The target is an Fe-S cluster formation protein from Cytophaga, or possibly one domain of it, and the binder is a 115-residue nanobody. The site combines the target's helical Val78–Tyr80 with loop residues, chiefly Ile8–Pro10, Ala82, Gly83 and Thr101–Pro104. All structures and binding outcomes here are computed, and none has been measured.

Target sequence: MPAFHQSILPLSITQLALNQIAFIKATKNIPEGYGLRVGVRGSGCSGTSFVLGFDQKKDGDNEYLVEGLPVYIEKKHVLYVAGVELDYEDSEEVTGFIFNTDAPA

Starting nanobody, numbered sequentially along the chain: QVQLQESGGGLVQAGGSLRLSCAVSGIIVSRRHMYWYRQAPGKQRELVAIILKNGRTYYADSAKGRFTISRDNTKNTVYLQMDNLKPEDTAVYYCNARIRLREYWGQGTQVTVSS

Structure prediction before any mutation:
């Protein structure tokens, strides 16, 4: 088996999120070979923000494969995304991707 | 009430070791991701180590190979074993839990590493 496809994804991605990512990739002319970039943008101890986008693999990335979707995470960001859940919500009040850092009781 | 209380800090010579403890009440540590952060003077608080509820651990590059996060579920306590300490490890160390939409922090414990 190819060794790079055996990496364990440090975050979880729900099926709802995967479906929406696939829908966006299919409908927005995302170039072949692009995958999902998951990262962080921090401005201090309370200001870490999660970032999603479609991108090519870059030097310094870990590469993961999730149901055929390449996922890229910079090695330096892995610590910050570990244990996080990427979900998608589509309700009358909220539409979009959400990051859960610990499950509700 | 969720409470986190760090202990085990102090003054140590470079190359030495310390074990930090975070006593936790109000939540069960084995059911939560638990975190250690540190903040050096004049610097932003940085994440040092994580233990996930499933037991997997992750470390900042500066801590890999020297620090070990662990937990004792019978004492409801999280530990940070710090070996081969360097002056740049000097900081206040905080344990942290995030529950629903709230973050809980201890008061911190000072670690000072002399050269």
């Amino acid at each position: 088996m190819p060794a790079f496809h055996q990496s364990i994804l440090p975050l979880s991605i729900t099926q709802l999120a995967l479906n929406q990512i696939a829908f966006i990739k299919a409908t927005k002319n995302i170039p072949e070979g692009y995958g999902l970039r998951v990262g962080v943008r921090g401005s201090g101890c309370s200001g870490t923000s999660f970032v999603l986008g479609f991108d090519q693999k870059k030097d310094g990335d870990n590469e993961y494969l999730v149901e055929g979707l390449p996922v890229y995470i910079e090695k330096k960001h892995v610590l910050y995304v570990a244990g996080v859940e990427l979900d998608y919500e589509d309700s009358e009040e909220v539409t979009g991707f959400i990051f859960n850092t610990d499950a509700p009781a | 009430q969720v409470q986190l209380q760090e202990s085990g800090g102090g003054l140590v010579q470079a190359g030495g070791s310390l074990r930090l403890s975070c006593a936790v009440s109000g939540i069960i540590v084995s059911r939560r991701h638990m975190y250690w952060y540190r903040q050096a003077p004049g610097k932003q608080r940085e994440l040092v180590a994580i233990i996930l509820k499933n037991g997997r651990t992750y470390y900042a590059d500066s801590a890999k190979g020297r620090f070990t996060i662990s937990r004792d579920n019978t004492k409801n306590t999280v530990y940070l074993q710090m070996d081969n300490l360097k002056p740049e490890d000097t900081a206040v160390y905080y344990c942290n839990a995030r529950i629903r939409l709230r973050e809980y922090w201890g008061q911190g414990t000072q670690v000072t590493v002399s050269s």

Each variant is compared with the baseline, the best design up to that point. Swapped residues belong to the nanobody, and the residues they contact belong to the target.

The first variant combines Tyr59Phe, Ile99Val and Leu101Gly. Tyr59 grazes Leu79, while the two CDR3 residues have no steady contact. The set is predicted to be beneficial and becomes the baseline. Phe59 still grazes Leu79, Val99 brushes Asp102, and the Gly101 backbone hydrogen-bonds to Asp102, although the nanobody's Arg32 loses its bond to the Ala103 backbone. Glycine's flexibility may let the loop approach the aspartate.

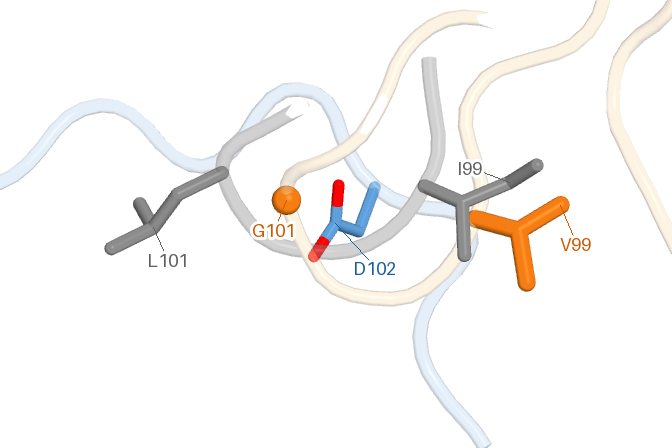
Leu101Gly and Ile99Val near Asp102, with old side chains in gray, new ones in orange and target residues in blue. These views use one predicted model apiece and draw its polar contacts as dashes; a bond that most other predictions lack is treated as absent in the text.

Ile50Phe, Leu52Thr and Arg56Lys alter CDR2 residues that rest on Leu79, Gly83 and Ile8, respectively. The result is computed to be strongly unfavorable. No reliable complex emerges, so any explanation rests on the old contacts, three of which are disturbed at once.

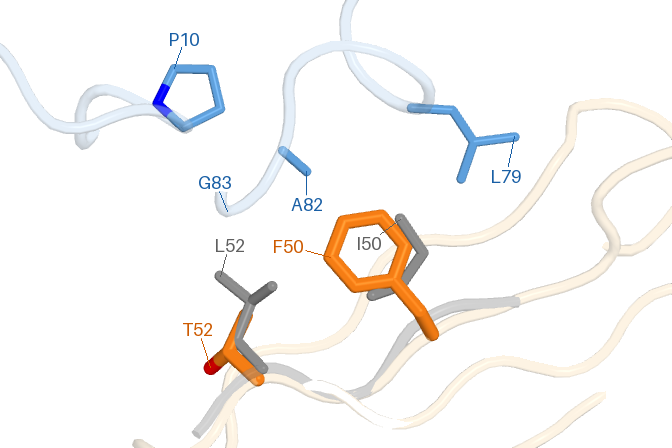
Ile50Phe and Leu52Thr overlaid on the baseline complex, with Pro10, Leu79, Ala82 and Gly83.

Tyr35His, Lys53Leu and Gly101Asn replace a light contact with Thr101, a hydrogen bond to the Pro104 backbone and the backbone bond to Asp102. Together they are predicted to be highly deleterious. The binding geometry is uncertain, but asparagine may resist a loop shape that glycine allows.

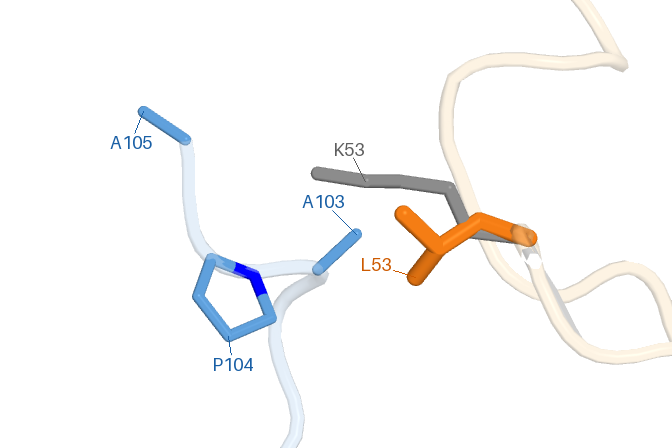
Lys53Leu overlaid on the baseline complex, beside Ala103, Pro104 and Ala105.

The next variant carries Leu52Lys, Lys53Arg and Tyr58Ala. Leu52 lies on Gly83, Lys53 bonds to Pro104, and Tyr58 covers Pro10, Val78 and Ala82. The computed effect is very unfavorable, with no dependable placement of the nanobody. Removing the ring probably uncovers a hydrophobic patch, while position 52 brings charge to a nonpolar contact.

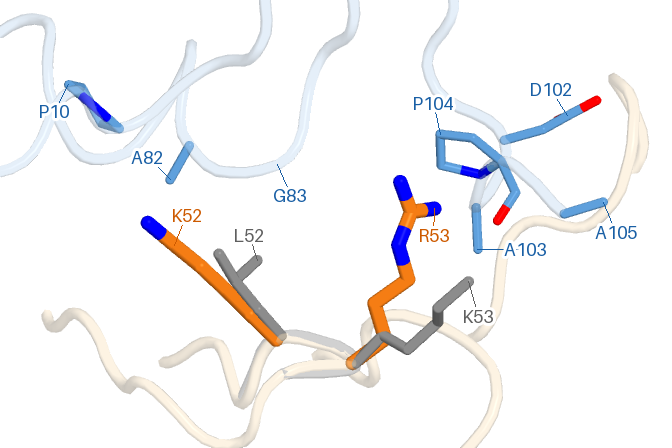
Lys53Arg and Leu52Lys overlaid on the baseline complex, near Pro10, Ala82, Gly83 and Asp102–Ala105.

Lys53Ala and Tyr58Phe revisit two of those contacts, joined by Arg100Lys at a residue that skims Asp102. This combination is predicted to be beneficial and is carried forward. Phe58 covers the same patch, Lys100 still skims Asp102, and Ala53 has no steady partner, while Arg56 gains a hydrogen bond to the Leu9 backbone. The Lys53 bond and the tyrosine hydroxyl therefore seem dispensable.

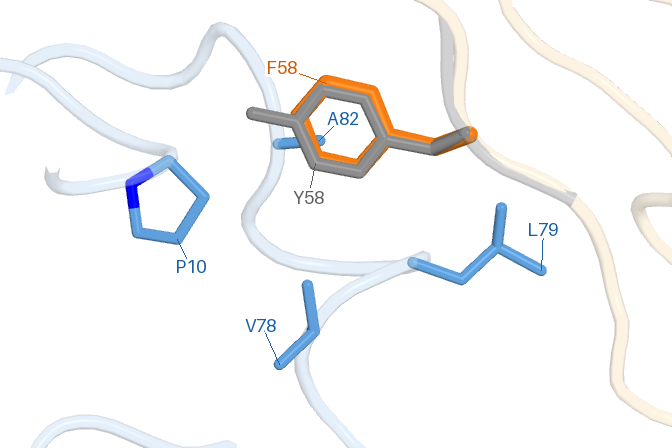
Tyr58Phe against Pro10, Val78, Leu79 and Ala82.

Arg31Lys and Arg32Gly change CDR1 residues that lightly touch the target's tail around Ala103 and Pro104, and Ile50Val shortens a side chain resting on Leu79. The variant is computed to be unfavorable. Both CDR1 positions now brush only Ala103, yet Val50 keeps its contact, Leu52 adds Ala82 and Phe58 adds Leu79. These contacts do not clearly explain the decline.

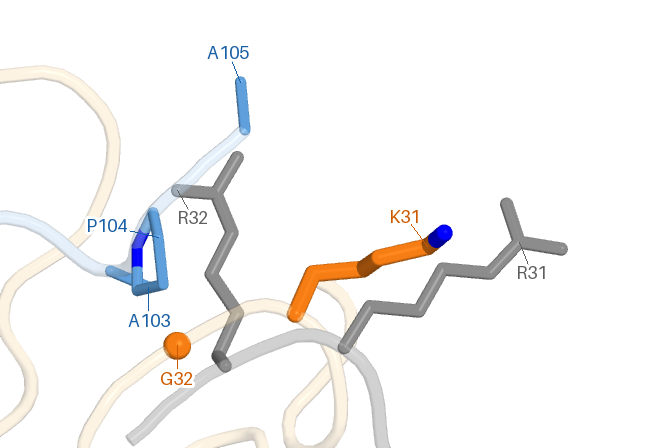
Arg32Gly and Arg31Lys beside Ala103, Pro104 and Ala105.

Arg32Gly is next paired with Phe58Lys and Gly101Arg, at the ring on the hydrophobic patch and the glycine bonded to Asp102. The prediction is strongly deleterious, and the complex is poorly defined. Lysine is likely a poor substitute for a flat nonpolar face, and arginine may constrain the CDR3 backbone.

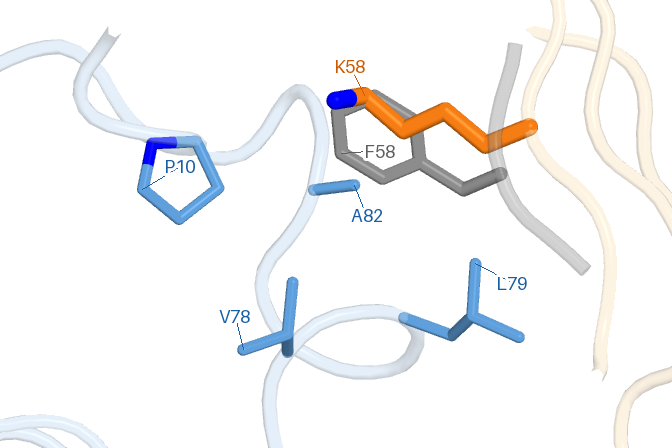
Phe58Lys with Pro10, Val78, Leu79 and Ala82.

Another variant contains Arg32Tyr, His33Asn and Phe58Tyr. Arg32 grazes the tail, His33 bonds to the Gly83 backbone and lies against Gly83 and Pro104, and Phe58 covers its patch. The swaps are computed to be unfavorable. Tyr58 preserves the ring contacts, but Tyr32 has no steady partner, Asn33 keeps only the hydrogen bond, and Arg56 loses its bond to Leu9. The smaller contact surface at 33 may contribute.

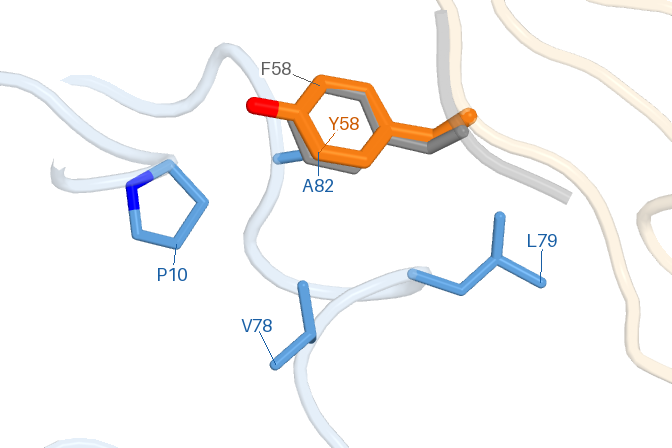
Phe58Tyr against Pro10, Val78, Leu79 and Ala82.

Arg32Tyr recurs with Ile50Asn and Phe58Met, which replace the residues on Leu79 and on the Pro10 patch. This set is predicted to be severely deleterious, and the model settles on no convincing arrangement. A short amide may suit Leu79 poorly, and methionine, though hydrophobic, lacks the ring's shape.

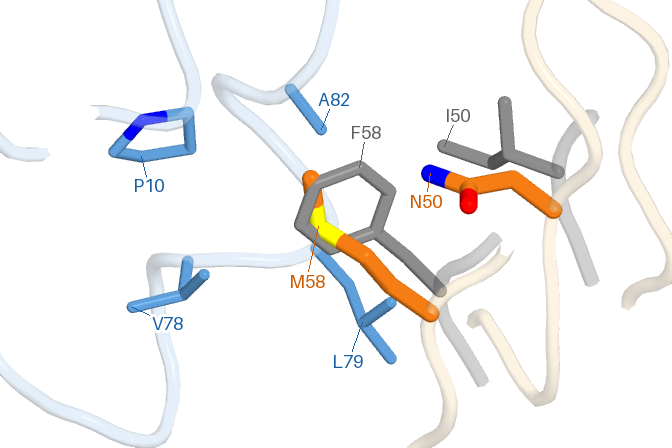
Phe58Met and Ile50Asn near Pro10, Val78, Leu79 and Ala82.

Leu52His, Arg56Trp and Arg98Phe introduce rings at three positions. Leu52 sits on Gly83, Arg56 bonds to the Ile8 and Leu9 backbone, and Arg98 grazes Thr101 and Asp102. The computed outcome is markedly unfavorable. New contacts cannot be assigned, but tryptophan is unlikely to reproduce arginine's backbone bonds.

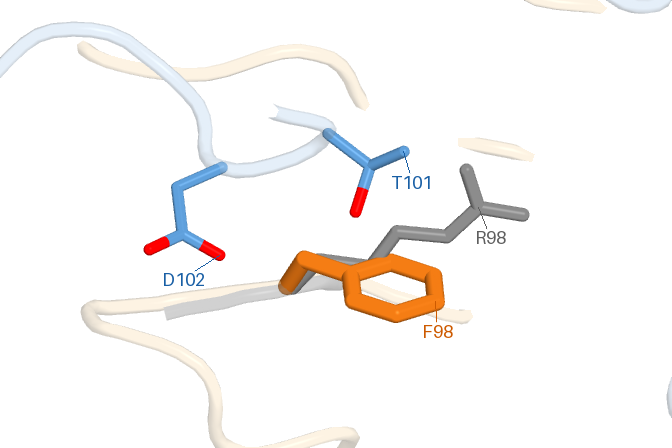
Arg98Phe overlaid on the baseline complex, beside Thr101 and Asp102.

Arg32Ile, Tyr35Lys and Ile50Lys change light contacts with the tail and Thr101, along with the packing on Leu79. The variant is predicted to be beneficial and replaces the baseline. Lys50 hydrogen-bonds to the backbone of Leu79, Tyr80 and Ala82 while lying against Leu79 and Ala82. Ile32 only brushes Ala103, and Lys35 has no steady contact. Elsewhere, Leu52 gains Ala82, Phe58 gains Leu79, and Arg98 bonds to Thr101. Lys50 is the likeliest contributor, since an amine suits the carbonyls exposed at a helix end, though no variant isolates it.

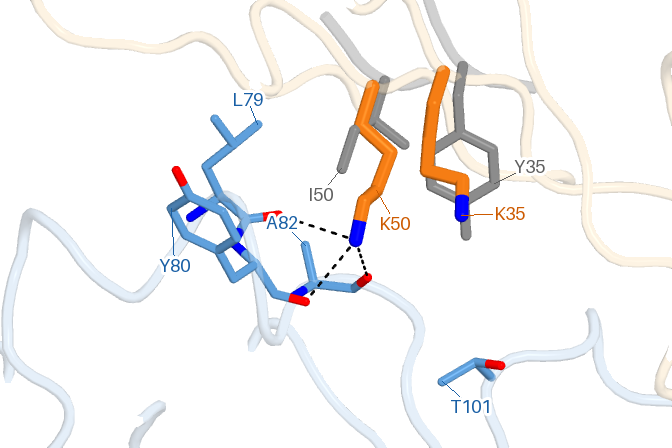
Ile50Lys and Tyr35Lys with Leu79, Tyr80, Ala82 and Thr101.

Ile32Val, Lys50Pro and Phe59Leu alter that lysine and two slight contacts, with Ala103 and Leu79. They are computed to be unfavorable. The slight contacts persist and Pro50 still rests on Leu79, but the hydrogen bonds from position 50 are gone, which probably accounts for the loss.

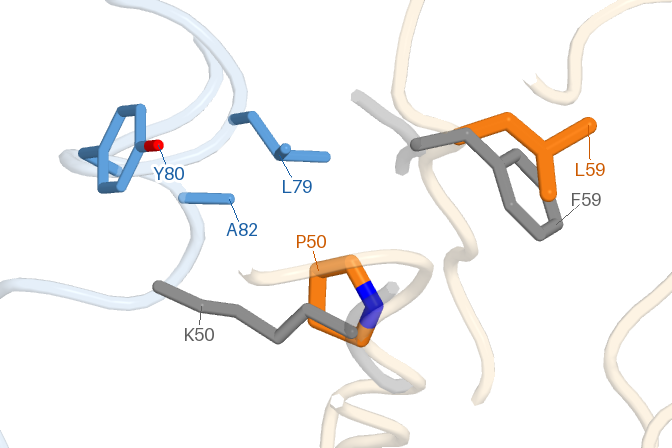
Lys50Pro and Phe59Leu near Leu79, Tyr80 and Ala82.

Lys50Arg, Leu52Glu and Phe59Tyr act on the lysine at the helix end, the leucine on Ala82 and Gly83, and the ring grazing Leu79. A large deleterious effect is predicted, without a trustworthy complex. Arginine keeps the charge but may not fit the amine's position, and glutamate places a charge against nonpolar surface.

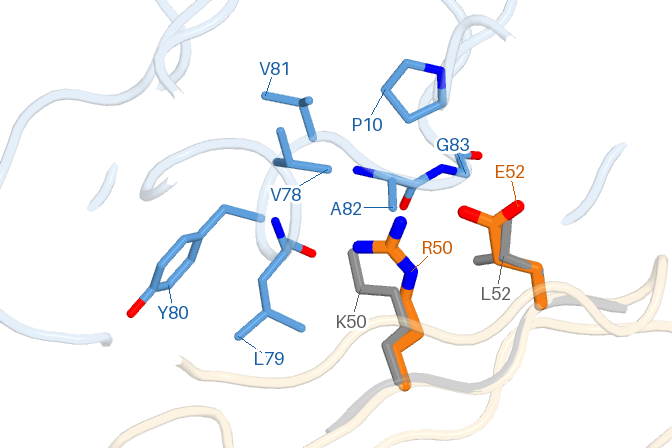
Lys50Arg and Leu52Glu overlaid on the baseline complex, with Pro10 and Val78–Gly83.

Ile32Phe, Leu52Gln and Arg56Phe replace the contacts with Ala103, with Ala82 and Gly83, and with Ile8 and Leu9. This variant is computed to be very unfavorable, and its docking is unresolved. Phenylalanine cannot donate Arg56's hydrogen bonds, and glutamine may cover the leucine's site poorly.

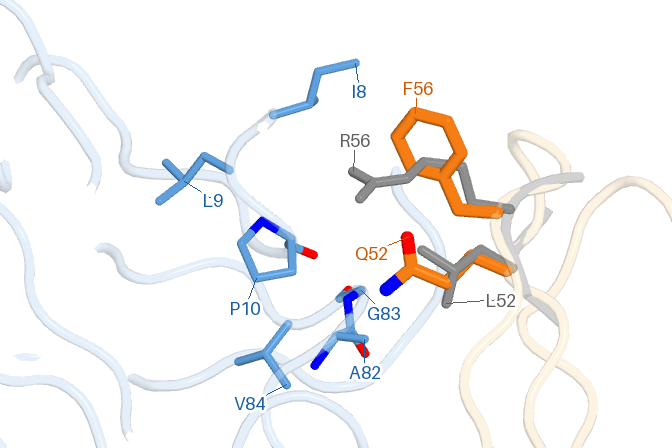
Leu52Gln and Arg56Phe overlaid on the baseline complex, near Ile8–Pro10 and Ala82–Val84.

Lys50Tyr, Arg56Leu and Arg98Asn exchange both of those backbone-binding cations and an arginine that now bonds to Thr101 and forms a salt bridge with Asp102. The predicted effect is strongly deleterious. No credible binding mode remains, plausibly because polar anchors are removed across the site.

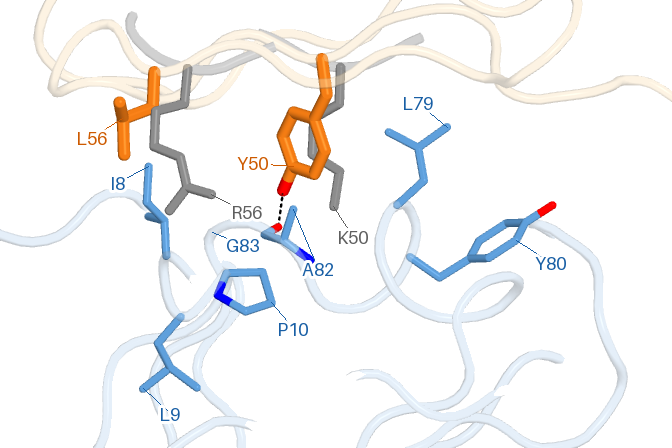
Lys50Tyr and Arg56Leu with Ile8–Pro10, Leu79, Tyr80, Ala82 and Gly83.

Lys50Phe, Leu52Val and Phe58Met alter the neighboring side chains that cover Pro10, Val78, Leu79, Ala82 and Gly83. The combination is computed to be highly unfavorable, leaving the interface undetermined. All three replacements are nonpolar, which suggests that hydrophobicity cannot make up for altered shape and a missing amine.

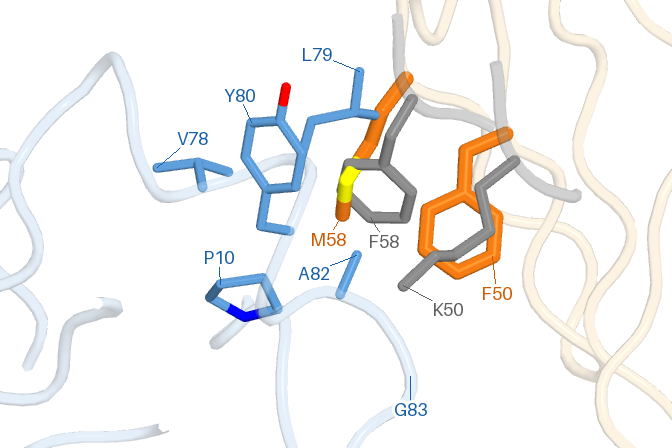
Phe58Met and Lys50Phe near Pro10, Val78–Tyr80, Ala82 and Gly83.

The best design is the variant that introduces Lys50. It carries Arg32Ile, Tyr35Lys, Ile50Lys, Lys53Ala, Tyr58Phe, Tyr59Phe, Ile99Val, Arg100Lys and Leu101Gly, and is predicted to bind far better than the starting nanobody, through a confidently modelled interface.

Final sequence: QVQLQESGGGLVQAGGSLRLSCAVSGIIVSRIHMKWYRQAPGKQRELVAKILANGRTFFADSAKGRFTISRDNTKNTVYLQMDNLKPEDTAVYYCNARVKGREYWGQGTQVTVSS

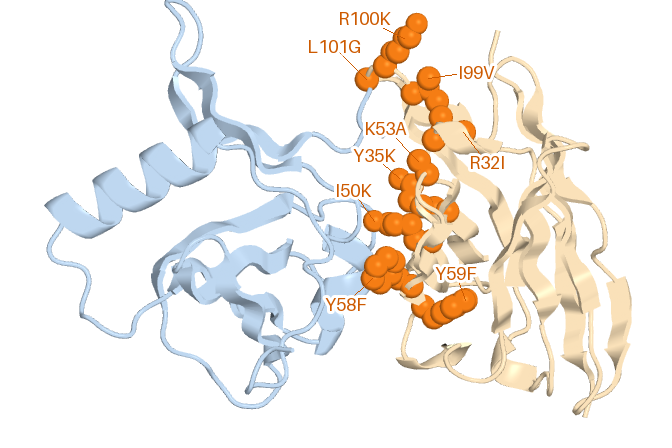
The whole final complex, with the target in pale blue, the nanobody in pale orange and side chains that differ from the start as orange spheres.

For this target, the predictions favor close nonpolar packing combined with hydrogen bonds to exposed backbone. The packing comes from an aromatic ring at nanobody position 58 over Pro10, Val78, Leu79 and Ala82, from Leu52 on Ala82 and Gly83, and from framework Leu47, never varied, on Leu79 and Tyr80. The backbone bonds come from Lys50 at the helix end, Arg56 at Ile8 and Leu9, and His33 at Gly83. In CDR3, Arg98 offers a positive charge to Asp102 and a bond to Thr101, and glycine suits position 101. Positions 32, 35, 53 and 59 contribute little direct contact.

The predictions argue against removing the ring at 58, replacing Leu52 or Arg56 even conservatively, putting a ring at 50, or exchanging Gly101 for a larger residue. Because every variant changes several residues, these preferences are inferred from recurring patterns rather than from isolated swaps.